This site asks a binder to handle several kinds of chemistry at once. The target, a PASTA domain-containing protein from an unclassified Streptomyces, presents a strand whose backbone needs hydrogen-bond partners, with charged lysines and hydrophobic side chains close together around it. Since the structures are modeled, every binding effect described here is a prediction rather than a measurement.

The target sequence: SATAVEGHRDGDKTKTIETTACTEPEESYDDSTKIRVPDFQFKYLSSVKSCLQAAGWKVKIKYEDENTYGQGTVMEQFPAADTDVDPKDMPQIQLGVSTGNPS

The starting antibody Fv: VH: EVQLVESGGGLIQPGGSLRLSCSASEFTLSKYGMTWVRQAPGKGLEWVSIIYYDGDTYYADSVKGRFSISRDDSRNTLYLQMNSLRAEDTAVYYCARDSNGPGISDPNPGLEIWGQGTMVTVSS VL: QSALTQPPSASGSPGQSVTISCTGTRSDIGGNMLVSWYQQHPGKAPKLIISEDSKRPSGVPARFSGSKSGNRASLTVSGLQTEDEADYYCSSYDVKRDTLVFGTGTKVTVL

Folding the sequences together gives this model.
């Protein structure tokens, strides 16, 4: 029989990001040739992946245990939100994503 | 059509070395995660190794330190260098492309495109 | 290396349904790692038939369906046909080991 994982928390699939956050990112305040990295924190991974894919941005995903926000929630990102980056030489976006399981 | 073709299998003695090749057609191999999976005769599937688009590599514990995954972008070819071969390495070896799109390194993929396999037999 | 647990065999008559279980741990299926299912006919390479727990790749008949609850995933083959006789494997990523793991395999026989 199936065994539920104790303390598991499902994430909120309605926590989405618009794909235009990635395809039409905000311009850097200091350098009009650069853009500001969008804020992916607390958004559901499938939505974030769609955003990144629409812009052709490269991504690396790692999974981490936590059960406050729940399974599939983006917990961390690198570069941080609002970091200025060169859109012609985008860094790989790195995401830490919740498993929904307690630490 | 999108294809993967493995080659380089054969009969080798224990302790020997062998390099497998996996040629990709109609897609750029280096933009995708690429995986080796093996299947011993009459047995199930066993994951061996992956190289992600960014060059990061991971190995099953059973092959760590003995096998090395790599690719040659100019030849659009994936390799598996197998050293210190043992009888338990006897299997059909498949290469596969993961279901991540280009430029995505997510360890949680399916394996959407498979080659037909190449047989490695390690026997005295 | 760990494996996801599947029944070794399952059978049904043409037109009936067969359901195959795939049981994992908290570090793989139970951690909501996505489950894939593969069909393998004798002498052939595996073919992906379900990805992301329940998605059918293009060309896979609608009679194949997948589901997942807790640490257990299921593949259902409805309207069973003779060509469905094959070995079936599930797979998931294991966060603790940083490996992809396959199930032990299920031979489906069409009676």

HC and LC denote the binder's heavy and light chains, each numbered sequentially rather than by an antibody scheme. At the start, HC CDR3 pairs with the backbone of target Val59 and Ile61, HC CDR2 meets target Lys58, Lys60 and Gln92, and the LC reaches target Tyr63 and nearby loops. Each design is compared with the parent sequence, the best one so far.

## Design 1: HC 99 and 105

With HC Ser99→Thr and HC Ser105→Gln, the design scores above the starting sequence, and both replacements are carried forward. HC 99 makes no stable target contact in either form. HC Gln105 keeps the backbone pairing with target Val59 and Ile61 and still lies against target Lys60, but loses serine's hydrogen bond to that lysine. The salt bridge from HC Asp54 to the same lysine also goes, so the contacts do not explain the gain.

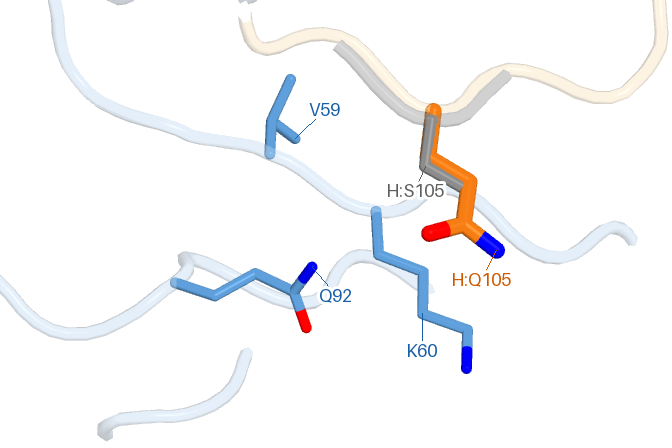
HC Ser105→Gln beside target Val59, Lys60 and Gln92, with the old side chain gray, the new one orange and target residues blue. These views use one predicted model apiece and draw its polar contacts as dashes; the discussion ignores those that don't recur across predictions.

## Design 2: LC 95

LC Val95→Trp scores below the parent sequence. Valine only grazes target Tyr63, whereas the indole spreads over target Tyr63, Glu64, Asp65 and Thr99. Meanwhile LC Asn32 trades its hydrogen bond to target Gln71 for others, and LC Arg26 leaves target Val5. The large ring may sit poorly against this partly acidic patch, despite covering more of it.

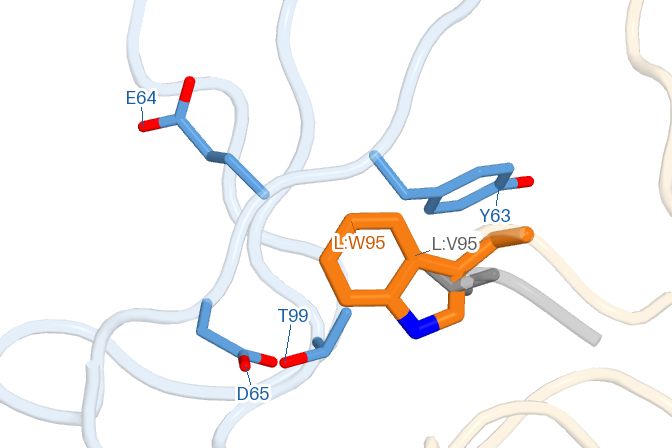
LC Val95→Trp with target Tyr63, Glu64, Asp65 and Thr99.

## Design 3: HC 101

The design carrying HC Gly101→Asp scores above its parent and becomes the new parent sequence. Glycine has no lasting contact here, but aspartate rests against target Gln53 on the helix and hydrogen-bonds to it. HC Asp106 also settles against target Lys49. Pairing a carboxylate with a glutamine amide is a plausible source of the improvement.

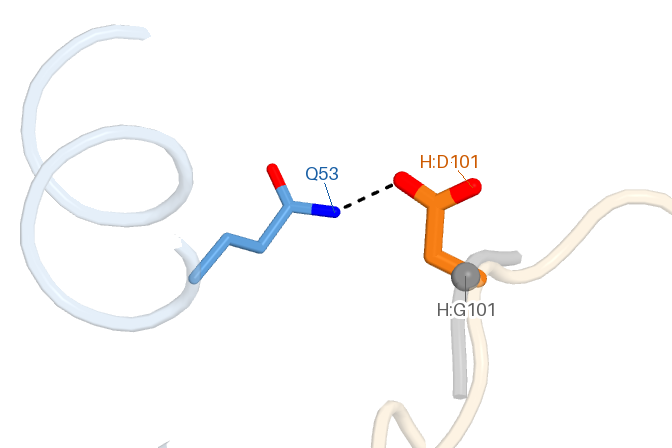
HC Gly101→Asp with target Gln53.

## Design 4: HC 105 and LC 32

HC Gln105→Ser together with LC Asn32→Gly scores level with the parent sequence, which stays in place. Serine restores the hydrogen bond to target Lys60, and the HC Asp54 salt bridge returns. In LC CDR1, glycine gives up asparagine's packing against target His8 and Gln71. The effects may cancel, or both may be small; the backbone pairing at HC 105 survives with either side chain.

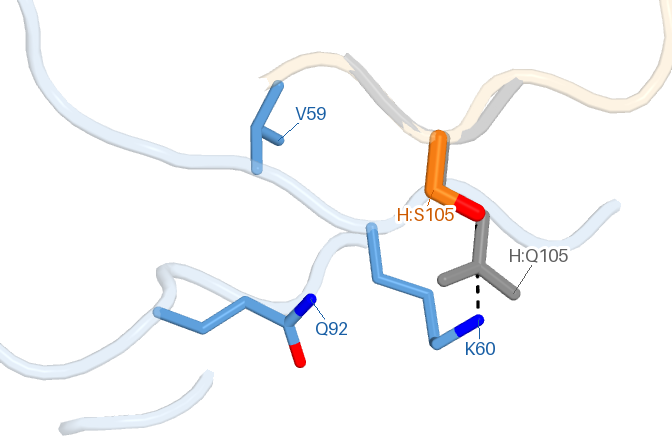
HC Gln105→Ser with target Val59, Lys60 and Gln92.

## Design 5: LC 31 and 35

LC Gly31→Leu and LC Val35→Ala leave the score about where it was, and neither is kept. Glycine brushes target Thr99 and Asn101, while leucine finds no consistent partner; LC 35 has none before or after. LC Lys96 gains a salt bridge to target Asp65, but HC Asn108 slips off target Tyr63, among other shifts with no net benefit.

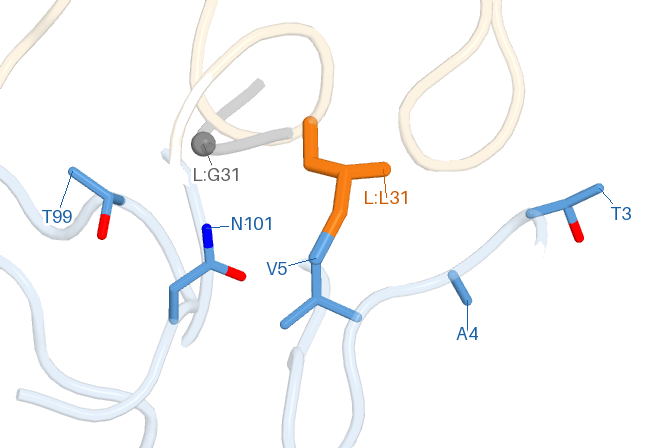
LC Gly31→Leu near target Thr3, Ala4, Val5, Thr99 and Asn101.

## Design 6: HC 107

HC Pro107→Asn scores far below the parent sequence. The proline ring lies against target Ile61 and Tyr63, whereas asparagine retains only a faint contact with the isoleucine. A polar amide is a poor substitute on this hydrophobic surface, and losing proline's restricted backbone may also loosen the CDR3 loop.

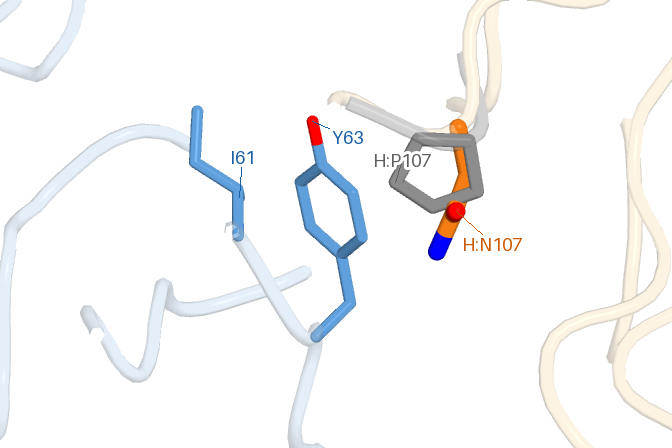
HC Pro107→Asn with target Ile61 and Tyr63.

## Design 7: HC 31 and LC 30

Combining HC Lys31→Asp with LC Gly30→Thr gives a design that scores above the parent sequence, and both replacements carry forward. Neither new residue holds a target contact, and LC 30 loses its backbone hydrogen bond to target Asn101. Exchanging a positive charge for a negative one could suit a lysine-rich site at a distance, but the contacts offer no explanation, and the two effects cannot be separated.

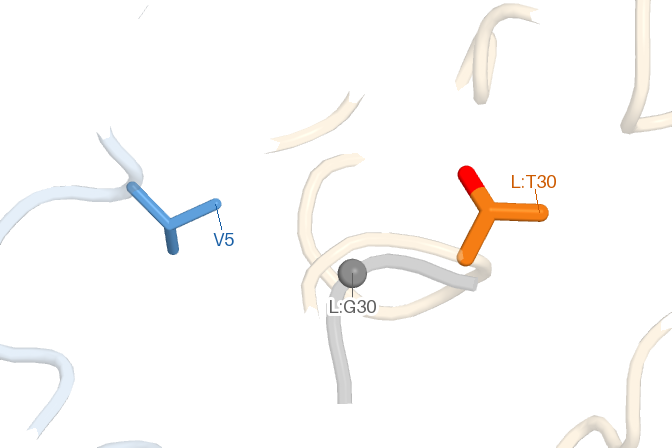
LC Gly30→Thr near target Val5.

## Design 8: HC 53 and LC 32

With HC Tyr53→Arg and LC Asn32→Ala, the score is essentially unchanged, so the parent sequence stands. Tyrosine lies along target Lys58 and hydrogen-bonds to target Gln92 and the Val59 backbone. Arginine loses these contacts and brings a like charge near that lysine. Alanine keeps the backbone bond to target Gln71 but drops the hydrogen bond to target Asn101. HC Asp54 switches from target Gln92 to a salt bridge with Lys60, perhaps compensating.

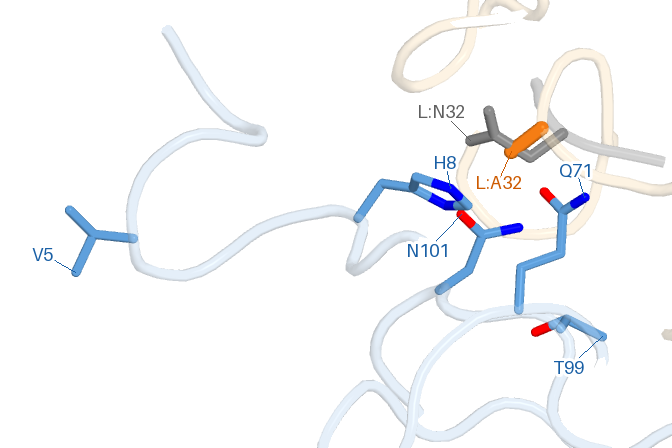
LC Asn32→Ala with target Val5, His8, Gln71, Thr99 and Asn101.

## Design 9: HC 53 and 106

The pair HC Tyr53→Leu and HC Asp106→Thr scores far below the parent sequence. Leucine holds none of tyrosine's contacts. Threonine still touches target Ile61, but loses aspartate's salt bridge to target Lys49 and its hydrogen bond and packing with target Tyr63. HC Pro107 also lifts off target Ile61. Since the preceding design tolerates losing the tyrosine, the missing carboxylate is the likelier cause, though it is not tested alone.

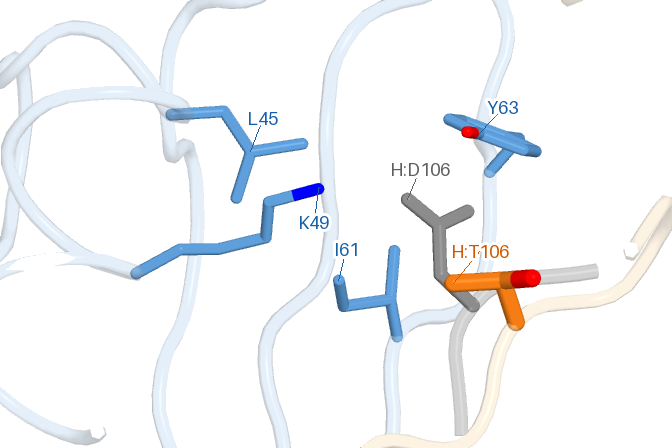
HC Asp106→Thr with target Leu45, Lys49, Ile61 and Tyr63.

## Design 10: HC 56 and LC 33

HC Asp56→Tyr with LC Met33→Trp scores far below the parent sequence. The salt bridge from HC 56 to target Lys60 gives way to a glancing contact. Flexible methionine fits against both target Tyr63 and Thr99, while the rigid indole keeps only the threonine, and HC Asn108 also loses target Tyr63. Either the lost charge pair or the disturbed packing could account for the drop.

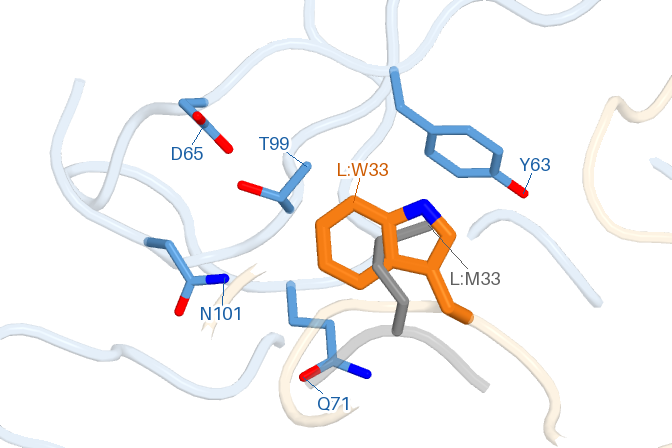
LC Met33→Trp with target Tyr63, Asp65, Gln71, Thr99 and Asn101.

## Design 11: HC 53 and 103

Making HC Tyr53→Phe and HC Gly103→Ala together yields a score far below the parent's. Phenylalanine stays against target Lys58 but, lacking the hydroxyl, loses the hydrogen bonds to target Val59 and Gln92. Alanine preserves glycine's backbone bond to target Val59 and adds a methyl group against target Lys58. That may crowd the strand pairing, although this design cannot apportion the loss.

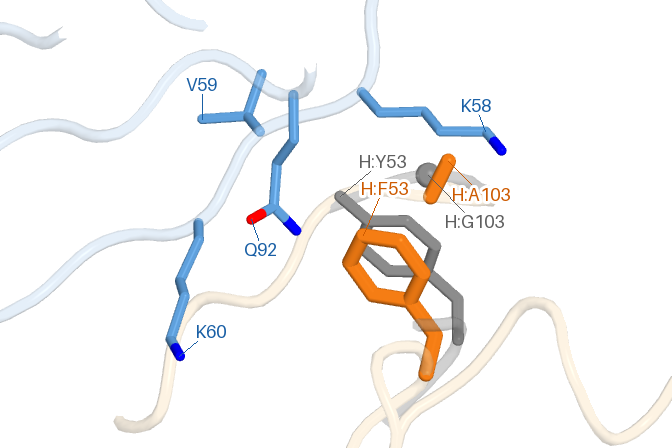
HC Tyr53→Phe and HC Gly103→Ala with target Lys58, Val59, Lys60 and Gln92.

## Design 12: HC 103

On its own, HC Gly103→Ser scores far below the parent sequence. Like alanine, serine keeps the backbone bond to target Val59 and adds contact with target Lys58. A small side chain is therefore enough to do harm here, which suggests that alanine contributes to the previous loss. The position probably needs glycine's lack of bulk or its backbone freedom.

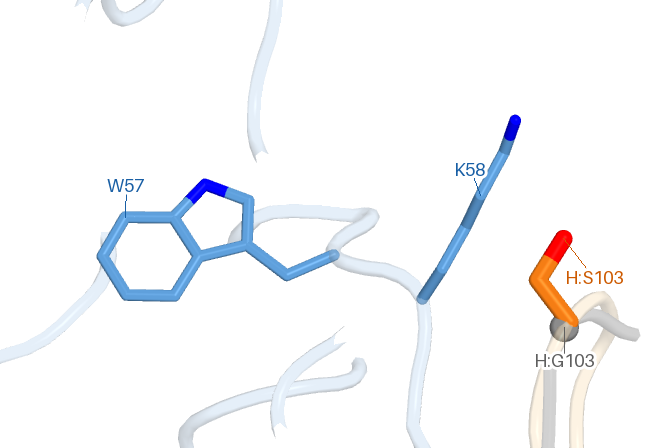
HC Gly103→Ser with target Trp57 and Lys58.

## Design 13: HC 104 and LC 95

The design with HC Ile104→Glu and LC Val95→Trp scores below the parent sequence. Isoleucine nestles against target Lys49 and Val59. Glutamate keeps the valine contact and hydrogen-bonds to target Gln53, while HC Asp101 loses its hold on that glutamine. Tryptophan again extends from target Tyr63 to Asp65 and Thr99. Because it lowers the score by itself in design 2, the effect of glutamate remains uncertain.

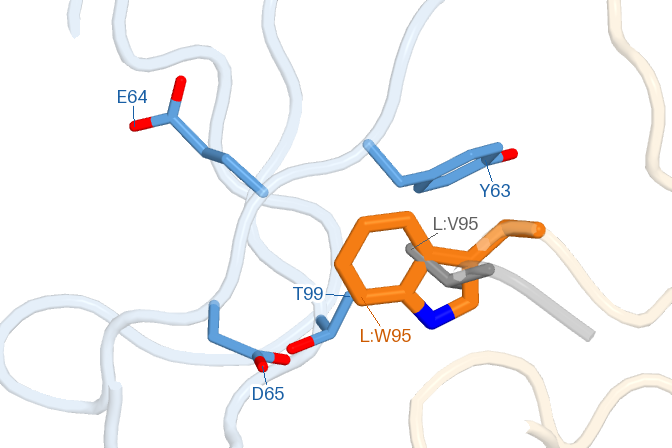
LC Val95→Trp with target Tyr63, Glu64, Asp65 and Thr99.

## Design 14: HC 53

HC Tyr53→Asp scores on a par with the parent sequence and is not adopted. Aspartate forms no persistent contact, even with target Lys58 nearby, and tyrosine's packing and hydrogen bonds all disappear. This single replacement suggests that those contacts contribute little to predicted binding, and points further toward HC 106 and 103 as the sensitive positions in designs 9 and 11.

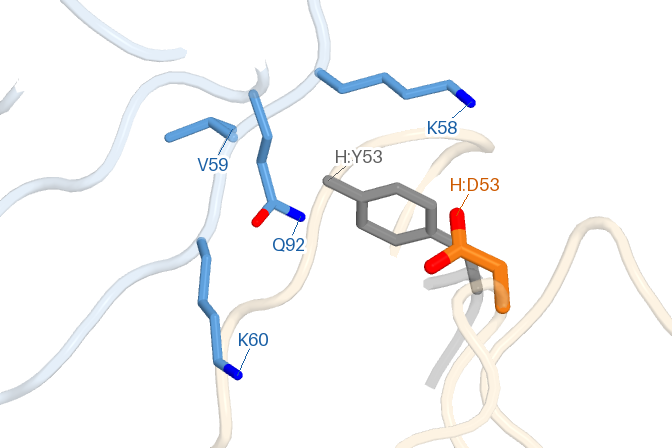
HC Tyr53→Asp with target Lys58, Val59, Lys60 and Gln92.

## Design 15: HC 53 and LC 93

HC Tyr53→Gln plus LC Tyr93→Trp scores about the same as the parent sequence, which is retained. Glutamine does not engage the target, and HC Asp54 again exchanges target Gln92 for Lys60. In LC CDR3, tyrosine only skims target Tyr63, and tryptophan loses even that. Both positions appear to tolerate these replacements.

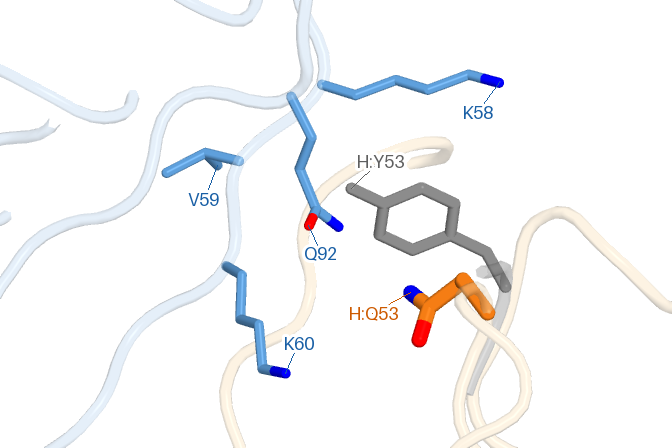
HC Tyr53→Gln with target Lys58, Val59, Lys60 and Gln92.

## Design 16: HC 105

HC Gln105→Pro scores far below the parent sequence. Proline touches target Val59, but the backbone hydrogen bonds to target Val59 and Ile61 are gone. HC Asp106 loses its packing against target Ile61 and Tyr63, and HC Asn108 leaves that tyrosine too. Unlike serine and glutamine, proline has no backbone NH to donate and fits poorly in a paired strand, which probably unseats the neighboring residues.

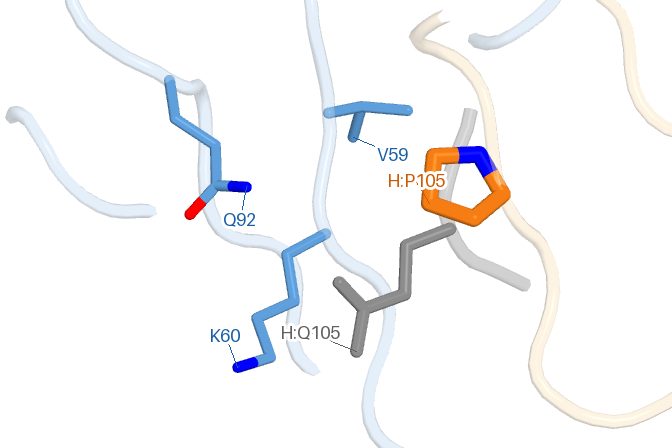
HC Gln105→Pro with target Val59, Lys60 and Gln92.

## What this target wants

Design 7 is the best overall, scoring far above the start with a confidently predicted interface. It carries HC Lys31→Asp, Ser99→Thr, Gly101→Asp and Ser105→Gln, together with LC Gly30→Thr.

Its sequence: VH: EVQLVESGGGLIQPGGSLRLSCSASEFTLSDYGMTWVRQAPGKGLEWVSIIYYDGDTYYADSVKGRFSISRDDSRNTLYLQMNSLRAEDTAVYYCARDTNDPGIQDPNPGLEIWGQGTMVTVSS VL: QSALTQPPSASGSPGQSVTISCTGTRSDITGNMLVSWYQQHPGKAPKLIISEDSKRPSGVPARFSGSKSGNRASLTVSGLQTEDEADYYCSSYDVKRDTLVFGTGTKVTVL

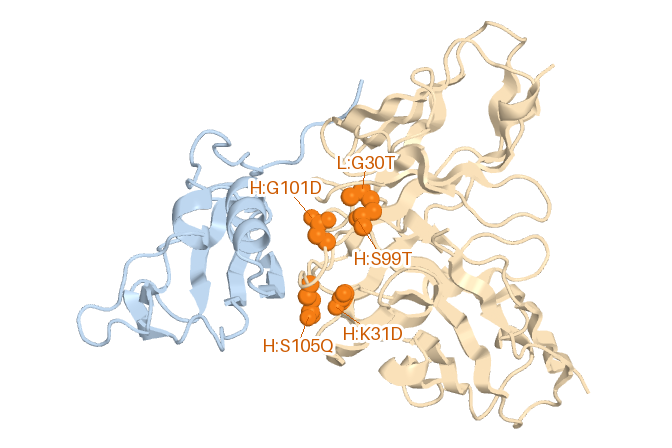
The whole final complex, with the target pale blue, the binder pale orange and side chains that differ from the start as orange spheres.

The predictions favor an HC CDR3 that pairs its backbone with target Val59 and Ile61. That calls for glycine at HC 103 and a residue with a backbone NH, such as glutamine or serine, at HC 105. They also favor proline at HC 107 against target Ile61 and Tyr63, and aspartate at HC 101 facing target Gln53.

Evidence from paired replacements is less direct, but supports keeping HC Asp106 for target Lys49 and Tyr63, HC Asp56 for target Lys60, and flexible LC Met33 beside target Tyr63. HC Ile104 is a reasonable hydrophobic partner for target Val59, though its importance is unresolved. HC 53 and LC 32 appear permissive despite their contacts.

The predictions argue against a side chain at HC 103, proline at HC 105, a polar amide at HC 107 and tryptophan at LC 95. At this site they favor preserving the strand pairing and supporting it with well-placed carboxylates over simply covering more surface.